Substitutions in a minibinder against a thiol-disulfide oxidoreductase

The target is a thiol-disulfide oxidoreductase from Alphaproteobacteria.

Target sequence: MSQPPGNTPLIWLYDGVCVLCSGGVRYALQHERDQAMRFVAIQSREGRELALAHGIDPDAPESFLFIENSVALPKSDGVLALIRHLGGPARLLLAGQFLPRALRDWLYDRIARNRYRLFGQKSSCEMPDPAQRHRFSLPEAS

Starting binder, the first baseline: DLRLILRMLEALERFAIRMARDDIRRIEEGDYEAIEELRDYLEARPELLRAKRITRRMIEIEEANQ

All structures here are modeled rather than measured, so read every effect on binding as a prediction.

What happens with I5S in the binder's first helix and L48D in its second? The mutant is expected to be a far weaker binder. In the baseline, I5 rests against target F98 and L48 against target L103. The mutant cannot be placed reliably, so its contacts are unknown, but small polar serine and charged aspartate probably make poor partners for these nonpolar side chains.

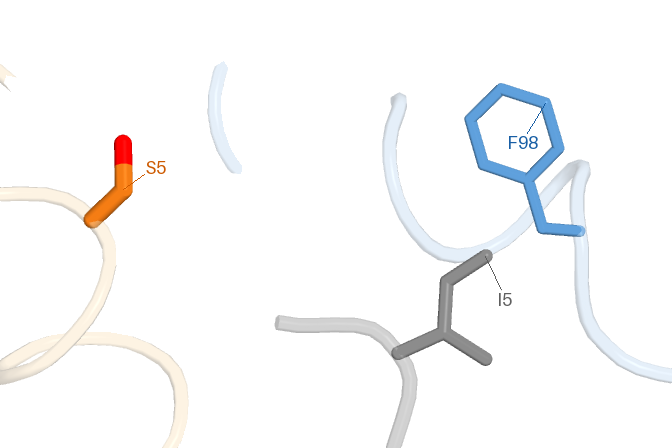
I5S overlaid on the baseline pose near target F98, with the old side chain gray, the new one orange and the target blue. Only one of the repeated predictions is pictured each time, with dashes for its possible hydrogen bonds; the text goes by what most predictions agree on, which may be fewer bonds.

How do E47L and L48I, neighbors in the second helix, fare? A much weaker binder is expected. Both original residues lie against target L103, and the mutant's position is uncertain. Isoleucine branches closer to the backbone than leucine and may fit position 48 poorly, though either substitution could be responsible.

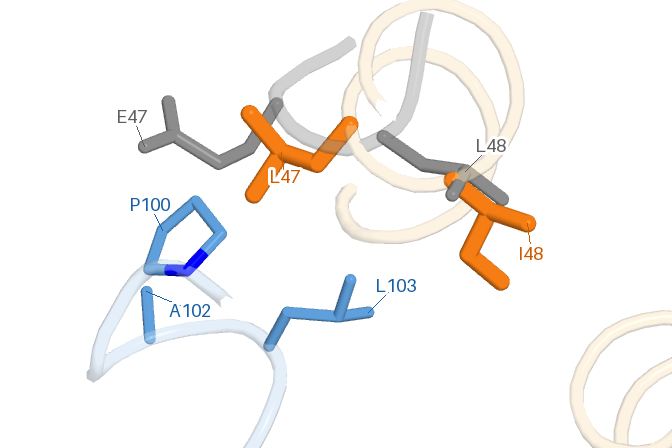
E47L and L48I beside target P100, A102 and L103.

What do R3E and F15R do in the first helix? They are expected to make a far weaker binder. Binder R3 has no lasting contact with the target, whereas F15 sits against target W106 and L107. No dependable arrangement emerges, and the likelier cause is putting a charge where an aromatic ring covers nonpolar surface.

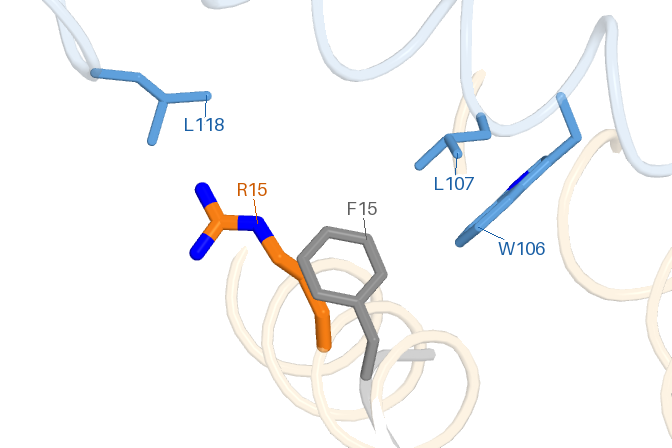
F15R with target W106, L107 and L118.

What if D23L and E37L replace an acid on each helix? This mutant is expected to be much weaker. Baseline D23 and E37 both form salt bridges with target R110, and E37 also pairs with target R113. Leucine cannot balance those positive charges, which may be why the mutant has no well-defined position.

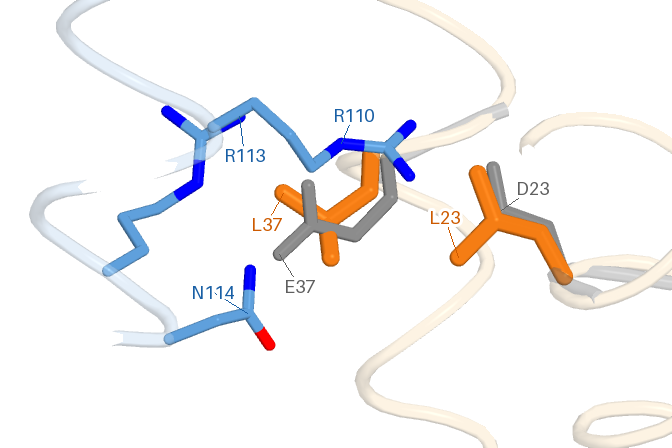
D23L and E37L superimposed on the baseline pose, with target R110, R113 and N114.

How does the first helix take I5T with F15K? The prediction is a far weaker binder, with no trustworthy placement. Threonine offers target F98 less nonpolar surface than isoleucine does, and lysine lacks the flat ring that meets target W106 and L107. Both changes plausibly erode the helix's hydrophobic face.

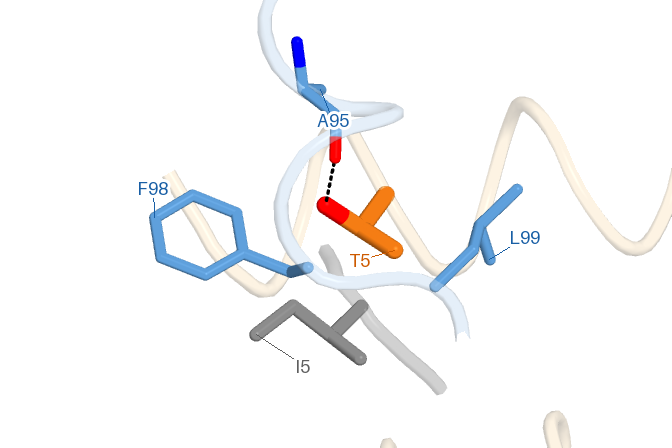
I5T near target A95, F98 and L99.

What comes of D22I and D23A, further along that helix? Expect a much weaker binder. Baseline D22 only grazes target R117, while D23 pairs with target R110. The new contacts are unresolved, but removing negative charge beside these arginines probably costs electrostatic attraction.

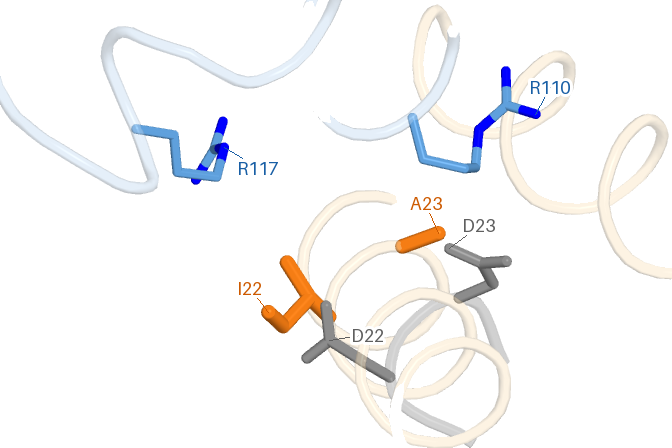
D22I and D23A with target R110 and R117.

And if D23A comes with Y41F in the second helix? The mutant is expected to be a weaker binder. Alanine cannot keep the salt bridge to target R110. Phenylalanine retains the ring that Y41 sets against target W106 but drops its hydroxyl. Without a reliable model of the complex, the two effects cannot be separated.

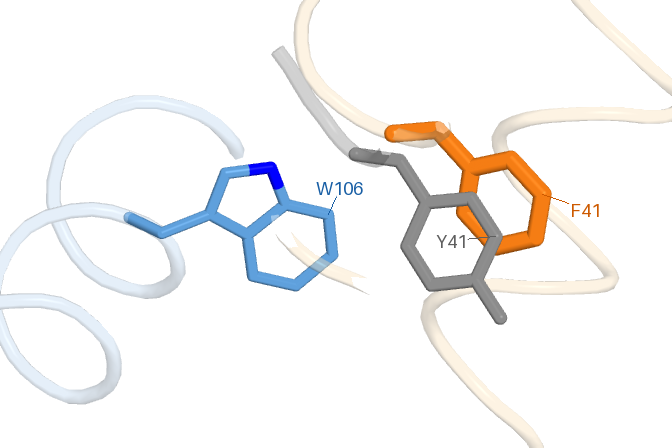
Y41F beside target W106.

What does F15R do alongside E28R, also in the first helix? A far weaker binder is predicted, and its placement is doubtful. Binder E28 makes no consistent target contact, so suspicion again falls on losing the F15 ring from target W106 and L107. Extra positive charge may also be unwelcome near an arginine-rich target helix.

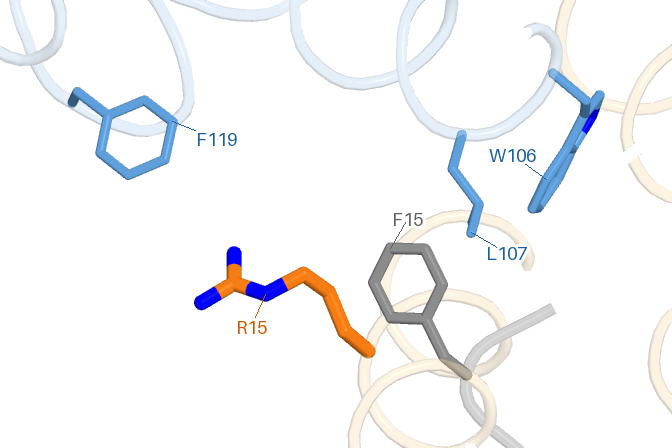
F15R among target W106, L107 and F119.

How about the opposite charge, F15E, together with Y41M? This too is expected to be a much weaker binder. Baseline F15 and Y41 both contact target W106, and the mutant, which has no clear docking position, lacks both rings. Arginine, lysine and glutamate all fare badly at position 15, suggesting a need for nonpolar bulk, although none is tested alone.

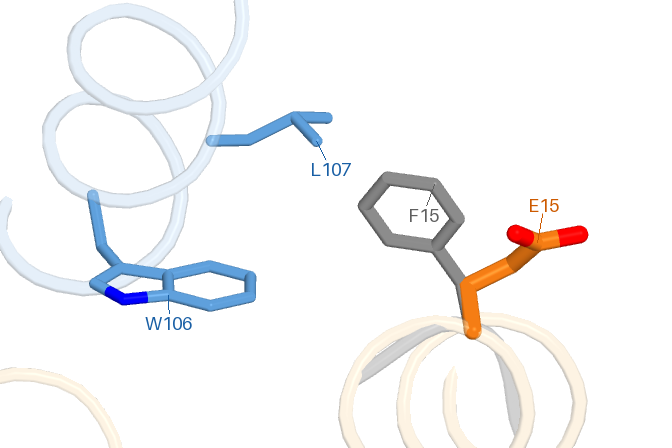
F15E overlaid on the baseline pose, with target W106 and L107.

What follows from A16G in the first helix and E47I in the second? The mutant is expected to be a stronger binder and becomes the baseline, carrying both substitutions forward. Where A16 rests on target W106, glycine only brushes it. Position 47 moves from target L103 to P100, whose nonpolar ring suits isoleucine. Elsewhere, binder L4 gains contact with target A95, and binder F15 with target R110. Glycine may let the helix settle differently while isoleucine improves packing, but neither can take the credit alone.

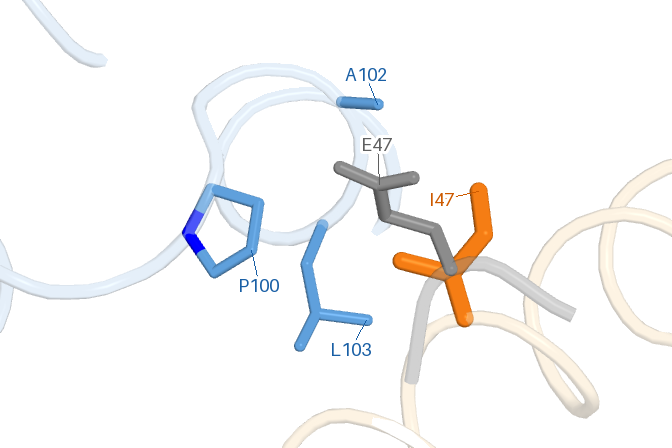
E47I with target P100, A102 and L103.

How does this baseline respond to M19Y in the first helix and E37N in the second? The result is expected to be a far weaker binder. Binder M19 lies along target R110, which E37 holds through packing, a salt bridge and a backbone hydrogen bond. E37 also hydrogen bonds to target N114. The mutant's contacts are uncertain, but asparagine lacks the charge and tyrosine may crowd the site.

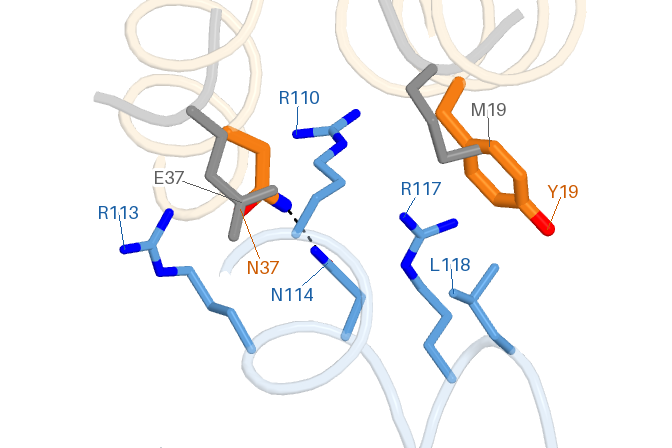
M19Y and E37N around target R110, R113, N114, R117 and L118.

What do D23A and Y41F give on the updated baseline? Here they are expected to give a much weaker binder, again without a credible placement. Baseline D23 still pairs with target R110, and Y41 still meets target W106. The pair loses on both backgrounds, plausibly through the missing salt bridge, though the tyrosine hydroxyl may matter too.

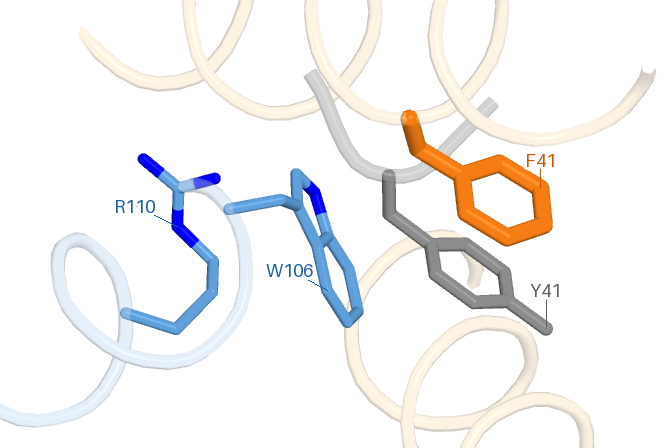
Y41F near target W106 and R110.

What if M8F and D23Y add aromatic rings to the first helix? A far weaker binder is expected. Baseline M8 touches target A95, where a rigid ring may fit less easily than flexible methionine. Tyrosine at 23 also gives up the charge facing target R110. Where either ring would sit remains unclear.

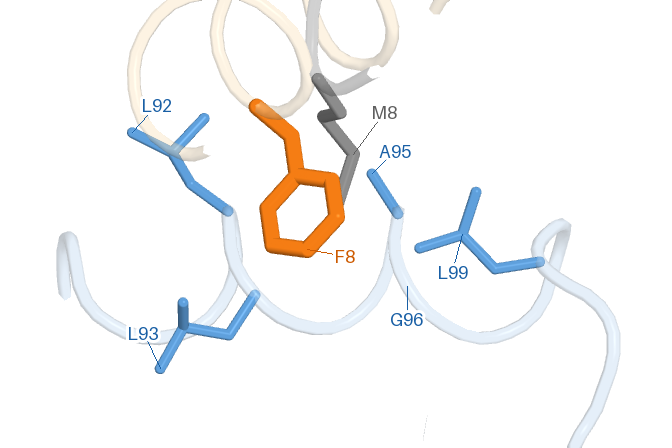
M8F among target L92, L93, A95, G96 and L99.

How does M8K fare with D40V in the second helix? The mutant is expected to be much weaker and cannot be positioned with confidence. Lysine brings charge to the nonpolar contact with target A95, while valine cannot replace the salt bridge between binder D40 and target R113. Each substitution seems mismatched to its own part of the surface.

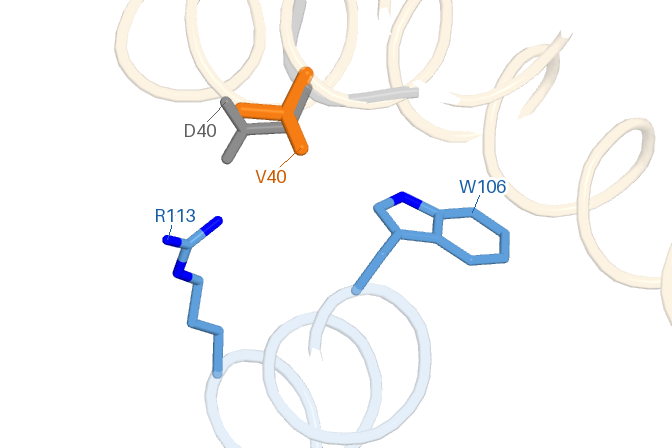
D40V superimposed on the baseline pose, with target W106 and R113.

What is the effect of M19E with Y41F? Expect a far weaker binder. An acid near target R110 might look attractive, but methionine's long nonpolar chain may be what suits the arginine's stem. The hydroxyl on the ring facing target W106 is lost as well, and the uncertain structure cannot show which matters more.

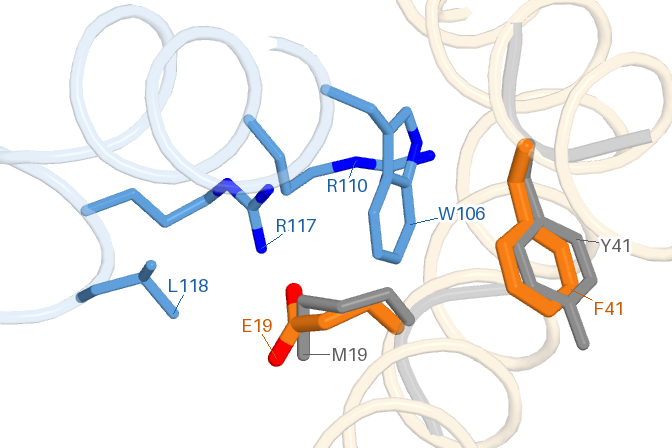
M19E and Y41F overlaid on the baseline pose, with target W106, R110, R117 and L118.

What happens when the first helix carries L12V and M19Q? This mutant is predicted to be a much weaker binder, with no settled position. Baseline L12 nestles among target L103, W106 and L107, and valine may be too short for that patch. Glutamine keeps roughly methionine's length but makes the contact with target R110 more polar.

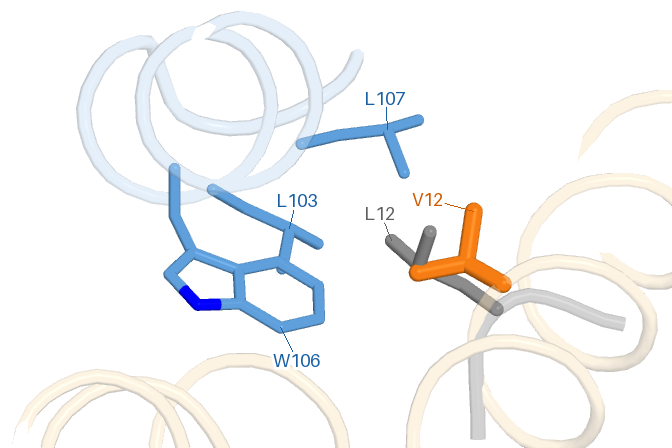
L12V with target L103, W106 and L107.

How does M19Y do when its partner is E37Q? Once more a far weaker binder is expected. Glutamine preserves glutamate's size and can hydrogen bond, but cannot form its salt bridge with target R110. The mutant's contacts are undetermined. Since both amides at 37 come with M19Y, the cause could be lost charge, added bulk or both.

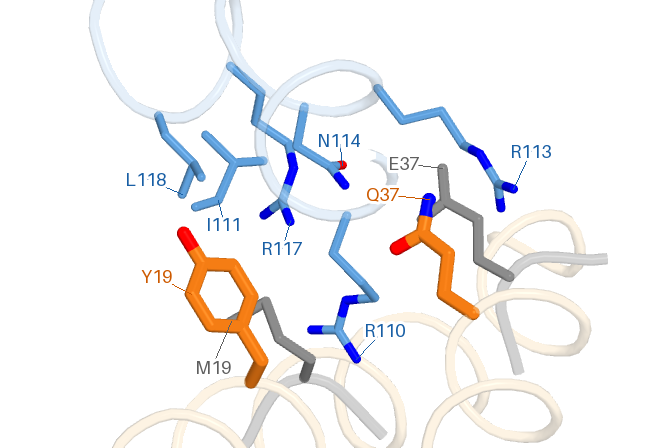
M19Y and E37Q near target R110, I111, R113, N114, R117 and L118.

What about a tryptophan on each helix, I5W and L48W? The mutant is expected to be a much weaker binder. Baseline I5 meets target F98 and L48 meets target L103. Tryptophan is largely nonpolar, yet no convincing complex forms in the model, suggesting that at least one site cannot accommodate its size.

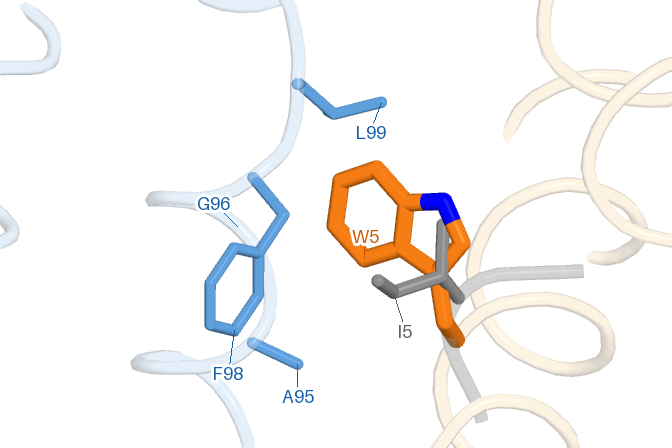
I5W beside target A95, G96, F98 and L99.

What results from L12I in the first helix and R56E in the second? The mutant is expected to be a far stronger binder and becomes the baseline. Whereas L12 touches target L103, W106 and L107, isoleucine keeps only L107, and binder M19 gains a backbone hydrogen bond to target R110. Position 56 has no persistent target contact before or after. These contacts do not readily explain so large a gain. Isoleucine may reseat the helix, or glutamate may complement the target's positive charge from a distance.

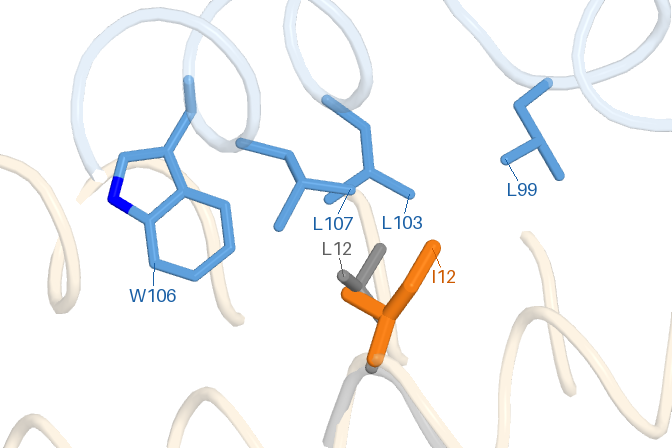
L12I with target L99, L103, W106 and L107.

The best design overall carries L12I, A16G, E47I and R56E, and is expected to be a far stronger binder than the starting design, with a confidently modeled interface.

Final sequence: DLRLILRMLEAIERFGIRMARDDIRRIEEGDYEAIEELRDYLEARPILLRAKRITERMIEIEEANQ

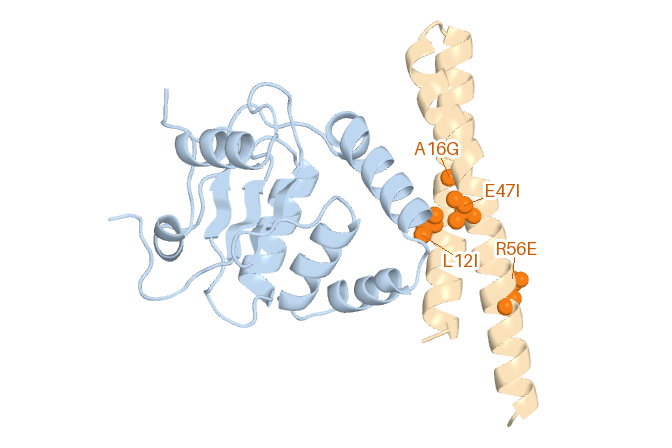
The final complex, with the target pale blue, the binder pale orange and the side chains that differ from the start as orange spheres.

The predictions favor a binder with a closely fitted nonpolar face. On its first helix, L4, I5, M8 and L9 cover target L92, A95, G96, F98 and L99, while I12 meets target L107. Binder F15 and Y41 present rings to target W106, with small A44 alongside. On the second helix, I47 and A51 meet target P100, and L48 meets target L103.

Beside that face, the predictions favor acids opposite the target's arginines: binder D23 and E37 for R110, D40 for R113 and D22 for R117, with binder M19 lying along R110. They disfavor removing those acids, replacing M19, putting polar or charged residues at binder positions 5, 8, 15 and 48, or adding bulky rings at 5, 8 and 48. Because every mutant pairs two substitutions, each preference is an inference, but together they point to matching both size on the nonpolar patch and charge at the arginines.